# Designing a minibinder against ArsR

The target is the putative arsenical resistance operon repressor ArsR from Halobacterium salinarum.

Target sequence: MSSTERLQRYLTDERGGCGDEEVAQRLDELEELDAAAGGPALEADVGVLSALANETRYKIIRILHIAGEELCVCEFSPLLDVSDSAISHSLSQLTEAGLVTRRKDGKWRKYQTTMRGDALLVALNGSRR

Starting binder sequence: GSSLSDEEEAQLDADVRAFADTVRQAERVERIHARRNGGSLTPEDRAIYDAAVKAALAPYAPVMTDEFQRKVRRELQ

The predicted pose of the binder on its target:
């Protein structure tokens, strides 16, 4: 059974009858949804979500979000059971995603959340009904 | 609300608390970034912040009664 035939069967069940014109109209509506959902923003957003899709990386940005101040790699080491190089790599991935910023302070690199990083965590932390 | 069951009242109070906590977290984020930018959010940060707050509070729209709002105001005092 083709996808169009399955859609027509569904529309018949939901609307009590469905001709070719109704199917075509619904397909046009669905194509508008597809166009609105796609494009460069889809790829960019997947990149951001992929940066967060790791327990250690997500914990790192949560620590920065809660702290509300800059932290260096050395301040994560006593909190996390991973190497300094793994922490640095995670912070680089979050920086590339636009979720944290890096600032040099002498020999130290300091990291803090961007507004985008904090905004995503506010949205995720908001109570679910 | 005396017409609510005990379970409904507990859920209302839980929703009020969660909403208020979300507002407090958002206000903290706003203060931190405003301070970093000399006292106010940049236009870009303002747009991002407003969208995030709207998204975080959207689940409460079905329960946004006058009683809910009064309880929230009390919780935030």
């Amino acid at each position: 059974m083709s996808s169009t035939e399955r859609l027509q069967r569904y529309l018949t069940d939901e609307r009590g009858g469905c001709g070719d014109e109704e199917v075509a109209q619904r397909l046009d509506e669905l194509e508008e949804l597809d166009a609105a959902a796609g494009g460069p923003a889809l790829e960019a957003d997947v990149g951001v979500l992929s940066a967060l899709a790791n327990e250690t990386r997500y914990k790192i940005i949560r620590i920065l979000h809660i702290a509300g101040e800059e932290l260096c790699v050395c301040e994560f080491s006593p909190l996390l059971d991973v190497s300094d190089s793994a922490i640095s790599h995670s912070l680089s991935q979050l920086t590339e995603a636009g979720l944290v910023t890096r600032r040099k302070d002498g020999k130290w690199r300091k990291y803090q959340t961007t507004m985008r990083g904090d905004a995503l965590l506010v949205a995720l932390n908001g109570s679910r009904r | 609300g005396s017409s609510l069951s005990d379970e409904e009242e507990a859920q209302l109070d839980a929703d009020v608390r969660a909403f208020a906590d979300t507002v407090r977290q958002a206000e903290r984020v706003e203060r931190i970034h405003a301070r970093r930018n000399g006292g106010s959010l940049t236009p870009e940060d303002r747009a991002i912040y407003d969208a995030a707050v709207k998204a975080a509070l959207a689940p409460y729209a079905p329960v946004m009664t006058d009683e809910f709002q009064r309880k929230v105001r009390r919780e935030l005092q």

Every structure and binding outcome here comes from prediction rather than measurement.

1. We begin with Y49L, and predicted affinity for the target improves. In the binder's second helix, Tyr49 rests against the target's Met115. Leucine keeps that contact, although binder Leu41 loses its own. A smaller aliphatic side chain may fit the flexible, nonpolar methionine better than a bulky ring does. This variant becomes the parent, the design on which further substitutions are made.

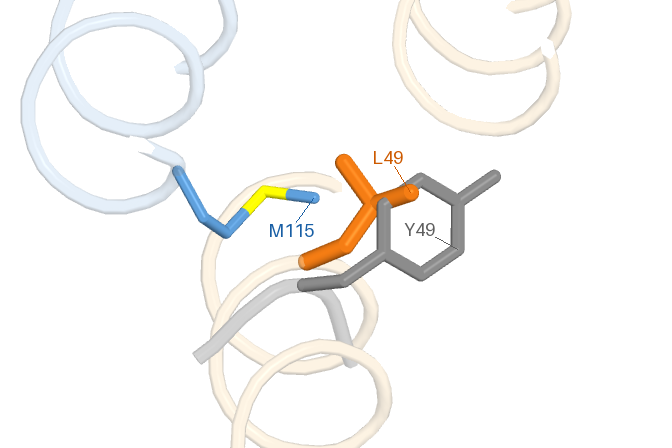
Y49L beside target Met115, with the old side chain in gray, the new one in orange and the target in blue. In every panel, a dashed line is a polar contact in that particular model; the text counts only contacts that most of the models share.

2. Judged against the parent, P59D brings essentially no change in predicted binding. Pro59, in helix 2, lies against target Ser127 and Arg129. Aspartate only grazes Arg129, forming no salt bridge despite its opposite charge, and binder Tyr60 also loses contact with that arginine. The parent keeps its proline.

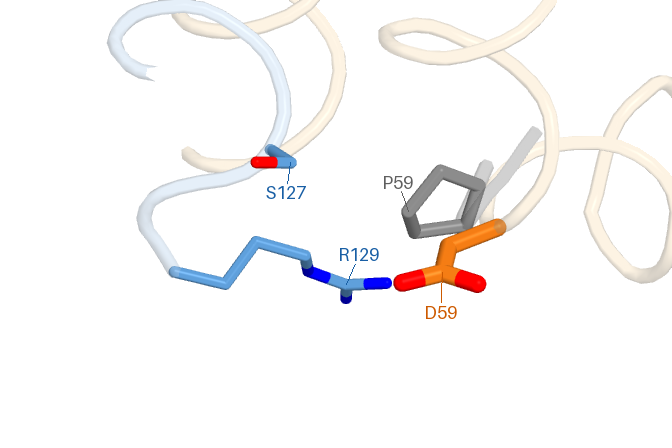
P59D with target Ser127 and Arg129.

3. Next comes A52G+A56G+R73A, and the computed verdict is stronger binding. In helix 2, Ala52 sits against target Ala119, whereas Gly52 only brushes Ala119, Val122 and Ala123. Gly56 trades alanine's contacts with target Ala123 and Gly126 for a backbone-to-backbone hydrogen bond with Ser127, and binder Leu41 returns to target Met115. Position 73, in helix 3, makes no lasting contact either way. Removing two methyl groups may let the helices approach more closely, though no single substitution can take the credit. All three pass into the new parent.

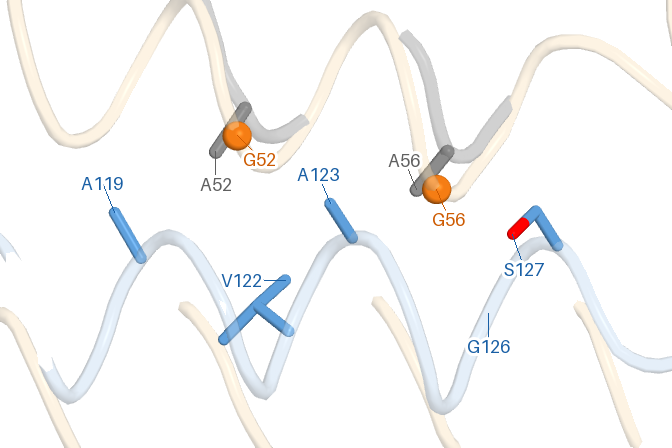
A56G and A52G with target Ala119, Val122, Ala123, Gly126 and Ser127.

4. The S3D mutant should bind about as well as the parent. Neither serine nor aspartate engages the target from this N-terminal loop. Elsewhere, binder Ile48 gains contact with target Arg116, while binder Asp15, Pro59 and Tyr60 lose interactions with target Arg129, suggesting some tolerance around that arginine. The parent stays.

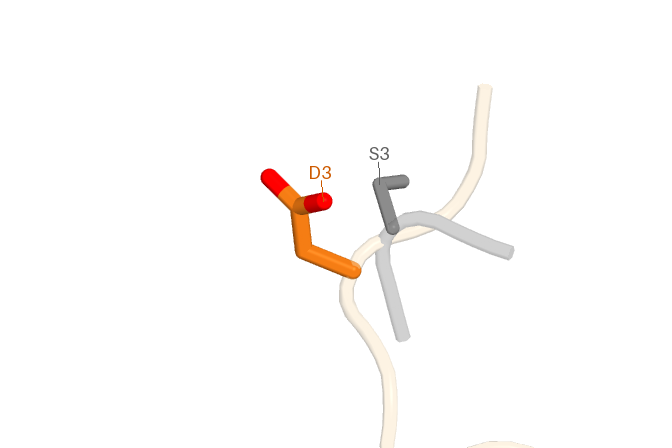
S3D, with no target residue near enough to draw.

5. Versus the parent, R35K is predicted to be an equally good binder. The substitution preserves a positive charge in helix 1, and neither side chain holds on to the target. Arg35 is retained.

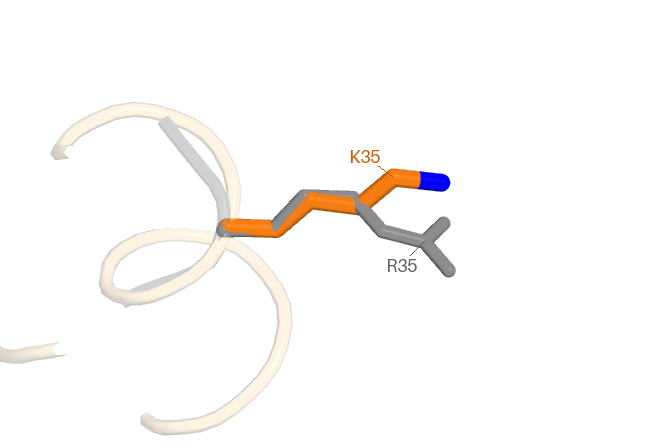
R35K, with no target residue in close range.

6. The binder receives D66P+E67R+E75A, and the modelled outcome is no real change. These substitutions strip three acidic side chains from helix 3, all outside the interface. Binder Arg36 loses its hydrogen bond to target Gln112 at no apparent cost. The set is not adopted.

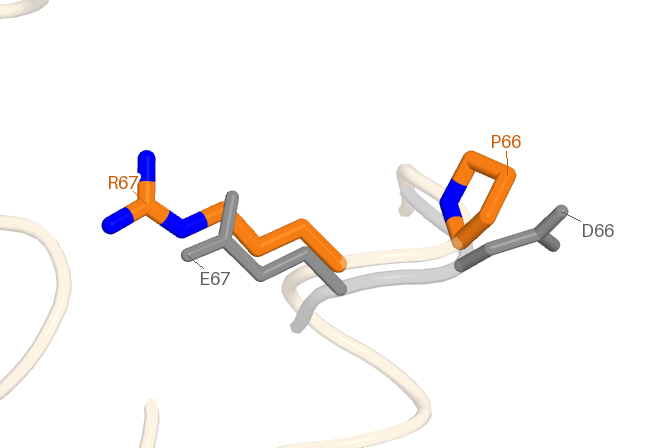
D66P and E67R, with no target residue nearby.

7. With D6P+D66P+E67R+E75A, predicted affinity holds roughly level. The additional proline lies early in helix 1, where proline is usually tolerated, and none of the four positions has a steady partner on the target. Binder Gln25 exchanges its packing against target His65 and Val122 for a hydrogen bond to Asn125. The parent is unchanged.

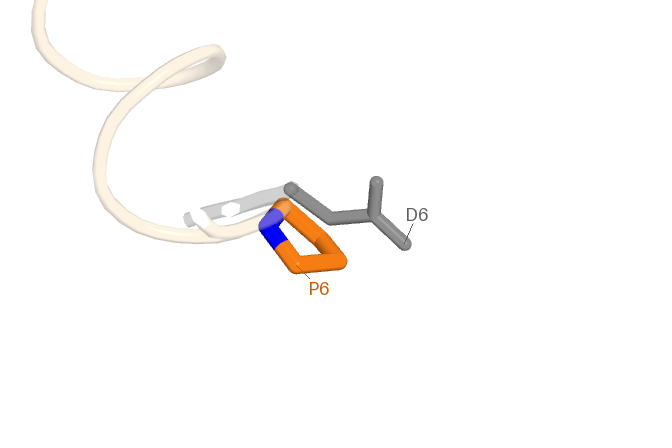
D6P, with no target residue close enough to show.

8. Compared with the parent, H33W+R36L+A55Y+P59Q greatly diminishes predicted binding. In helix 1, Trp33 preserves histidine's contacts with target Thr114, Met115 and Asp118, but Leu36 gives up arginine's hydrogen bonds to Gln112 and the Thr113 backbone. In helix 2, Tyr55 presses against target Ala123 and Ser127, which alanine hardly reached. Gln59 replaces proline's packing with hydrogen bonding to target Gly126 and Arg129.

Although binder Gln25 and Arg35 gain contacts, Asp15 loses its salt bridge to target Arg129, and binder Arg28 and Gly56 lose their bonds to the target backbone at Ala67 and Ser127, respectively. The bulky tyrosine may wedge the helices apart, but the four effects cannot be separated. The variant is dropped.

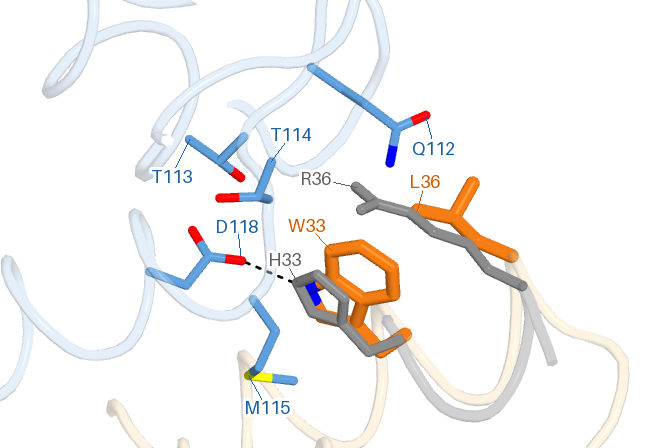
H33W and R36L with target Gln112, Thr113, Thr114, Met115 and Asp118.

9. For R36D, the computed verdict is weaker binding. Aspartate still hydrogen-bonds to target Gln112, but lacks arginine's packing there and its bond to the Thr113 backbone. Binder Arg28 also releases the backbone of target Ile66 and Ala67, while binder Gln25 gains bonds to target Val122 and Asn125. A short, negative side chain may be poorly suited to a target face that already carries Asp118. Arg36 stays.

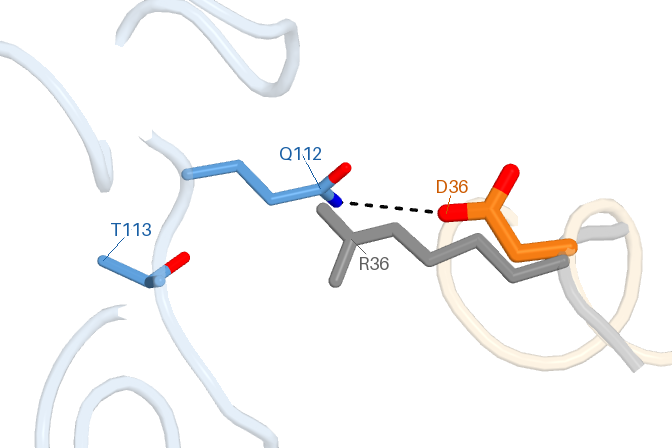
R36D with target Gln112 and Thr113.

10. The E8D+R35K+T42S+G52A mutant is expected to bind less tightly than the parent. Only position 52 touches the target, where the restored methyl group again meets Ala119. Meanwhile, binder Arg28, Ile32 and Leu41 lose their contacts with target Ala67, Gly68 and Met115, respectively. This fits the idea that Gly52 allows a closer approach. R35K was neutral alone, but indirect effects of E8D in helix 1 or T42S in the following loop remain possible. None is kept.

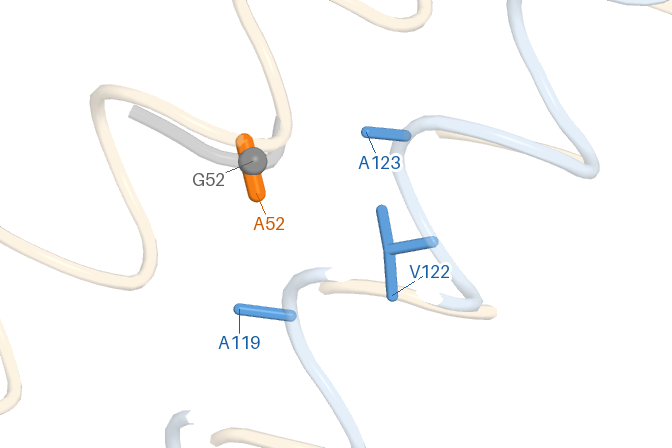
G52A with target Ala119, Val122 and Ala123.

11. Versus the parent, T22S is predicted to be a far weaker binder. Thr22, in helix 1, nestles against target Gly126, which serine scarcely reaches. Glycine has no side chain, so threonine's methyl group probably fills the shallow space over its backbone. With no other contact changing, that small piece of packing appears to matter a great deal. Thr22 remains.

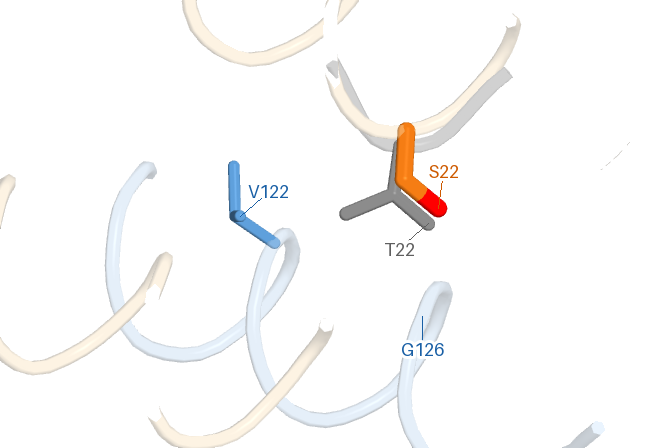
T22S with target Val122 and Gly126.

12. The binder is changed by Q25Y+L49V+G52V, and the outcome is a steep decline in predicted binding. In the parent, Gln25 hydrogen-bonds to target His65 and lies against Val122, Leu49 meets target Met115, and Gly52 skims the target helix. The variant cannot be placed reliably on the target, so its contacts offer no explanation. Crowding by Val52 or Tyr25 is plausible, as is the shorter reach of Val49. The set is discarded.

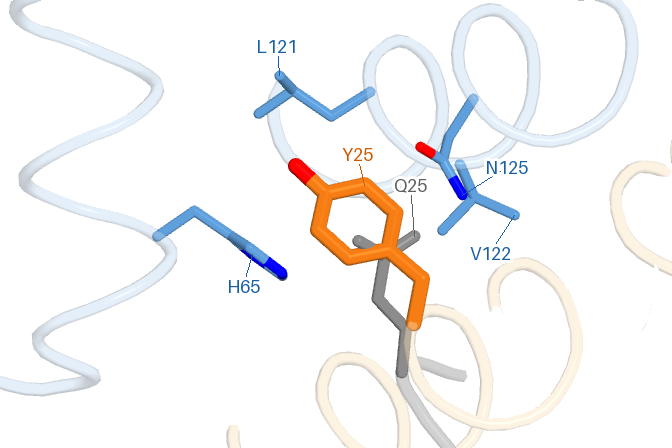
Q25Y with target His65, Leu121, Val122 and Asn125.

13. This step tries R36M, and predicted affinity is about maintained. Methionine makes only glancing contact with target Gln112 and none of arginine's hydrogen bonds. Binder Gln25 shifts from packing against target His65 and Val122 to bonding with Asn125, and binder Arg28 loses its bond to target Ile66. Arg36's hydrogen bonds therefore look dispensable, and the penalty in step 9 more likely reflects aspartate's charge or shortness. The parent keeps arginine.

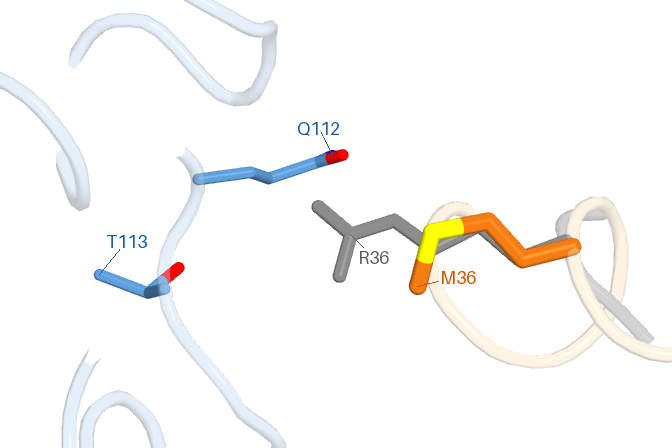
R36M with target Gln112 and Thr113.

14. Judged against the parent, S3D+D6P+D66P+E75A improves predicted binding. None of these positions contacts the target steadily before or after, so the interface does not explain the gain. S3D was neutral alone, as were the other three alongside E67R. Prolines near the starts of helices 1 and 3 might steady the fold, but that is conjecture. All four enter the new parent.

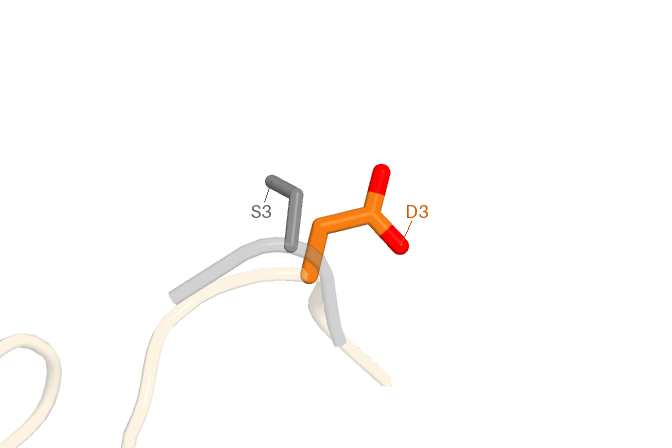
S3D, with no target residue within drawing distance.

15. For Q25R, the computed verdict is neutral. Arginine keeps glutamine's hydrogen bond to target His65 and its packing against His65, Val122 and Asn125. It also bonds to Asn125, as binder Asp21 now does. Either long polar side chain seems to serve, and the extra bonds may gain little over bonds to water. Gln25 stays.

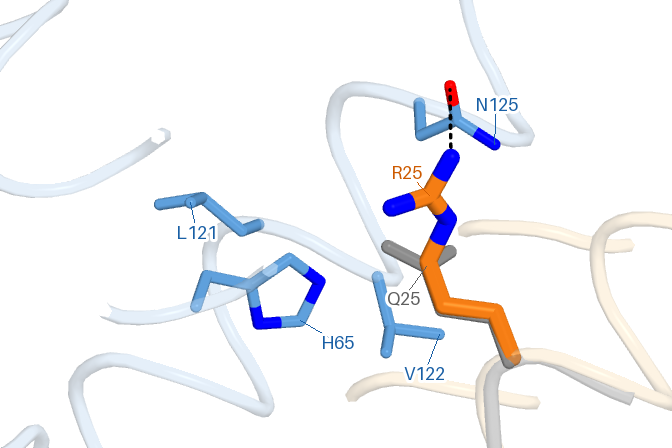
Q25R with target His65, Leu121, Val122 and Asn125.

16. The Q25M+V29H+H33Y+Y60D mutant is expected to bind far less tightly than the parent. All four original residues meet the target: Gln25 bonds to His65, Val29 and His33 sit against Met115 and Asp118, and Tyr60 leans on Arg129. No dependable binding arrangement emerges for the variant. Methionine cannot reproduce glutamine's hydrogen bonding, and His29 puts a polar ring where a compact hydrophobe sat, but any of the four could be responsible. The parent stands.

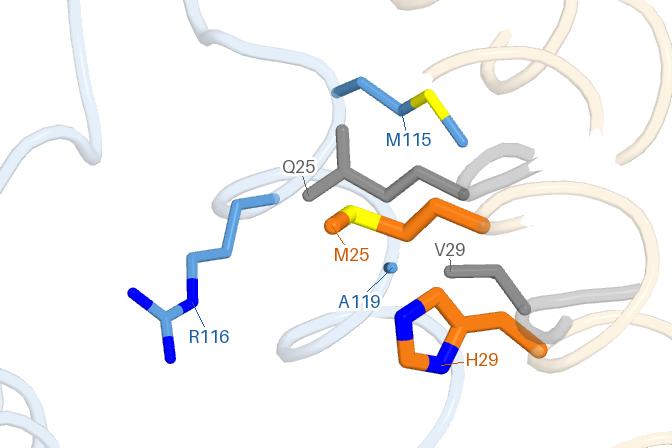
Q25M and V29H, with the old binder overlaid on the new pose, beside target Met115, Arg116 and Ala119.

17. Versus the parent, R36L+L41W+L49I is predicted to be a much weaker binder. The parent's Arg36 bonds to target Gln112 and Thr113, while its Leu41, in the loop, and Leu49 both touch target Met115. The variant's placement is too uncertain to read new contacts. Since position 36 tolerates methionine, disturbed packing around Met115 is a reasonable suspect, although Leu36 appears only in variants that fare badly. These substitutions are left behind.

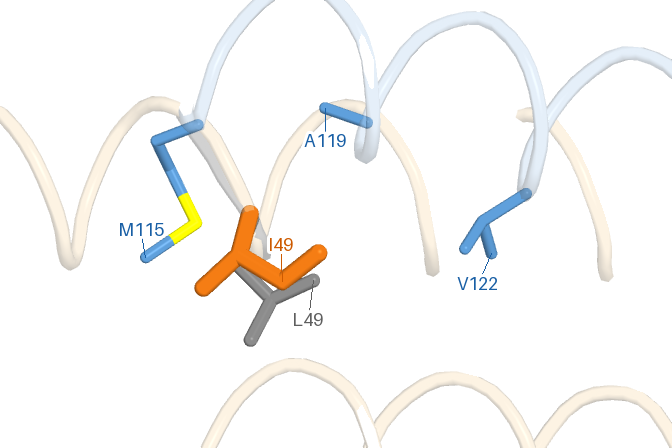
L49I with target Met115, Ala119 and Val122.

The best design overall comes from step 14 and carries S3D+D6P+Y49L+A52G+A56G+D66P+R73A+E75A. It is predicted to bind far better than the starting design, with moderate confidence in the modelled interface.

Final sequence: GSDLSPEEEAQLDADVRAFADTVRQAERVERIHARRNGGSLTPEDRAILDAGVKAGLAPYAPVMTPEFQRKVARALQ

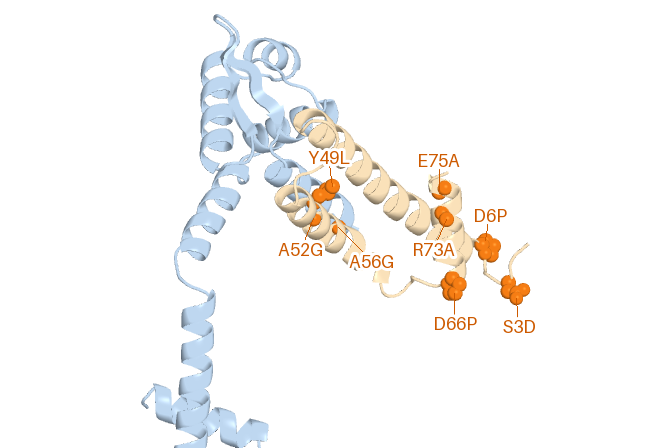
The final complex, with the target in pale blue, the binder in pale orange and side chains that differ from the start as orange spheres.

The predictions favor a binder that surrounds target Met115 and lies close along the helix running from there to Ser127. Binder Val29, His33, Leu41, Asp45, Ile48 and Leu49 enclose the methionine, with leucine preferred over tyrosine at 49. Farther along, the favored combination is threonine at 22, covering target Gly126, and glycines at 52 and 56, where the two backbones come together.

Polar contacts border this core. Binder His33 bonds to target Asp118, glutamine or arginine at 25 reaches target His65, and binder Arg28 holds the target backbone at Ile66 and Ala67. Position 36 accepts a long side chain, either arginine or methionine, and the contacts with target Arg129 seem forgiving. The predictions argue against serine at 22 and aspartate at 36. Less directly, since the evidence comes from combined substitutions, they also discourage adding bulk at 52 or 55 and reshaping several of the residues around Met115 at once.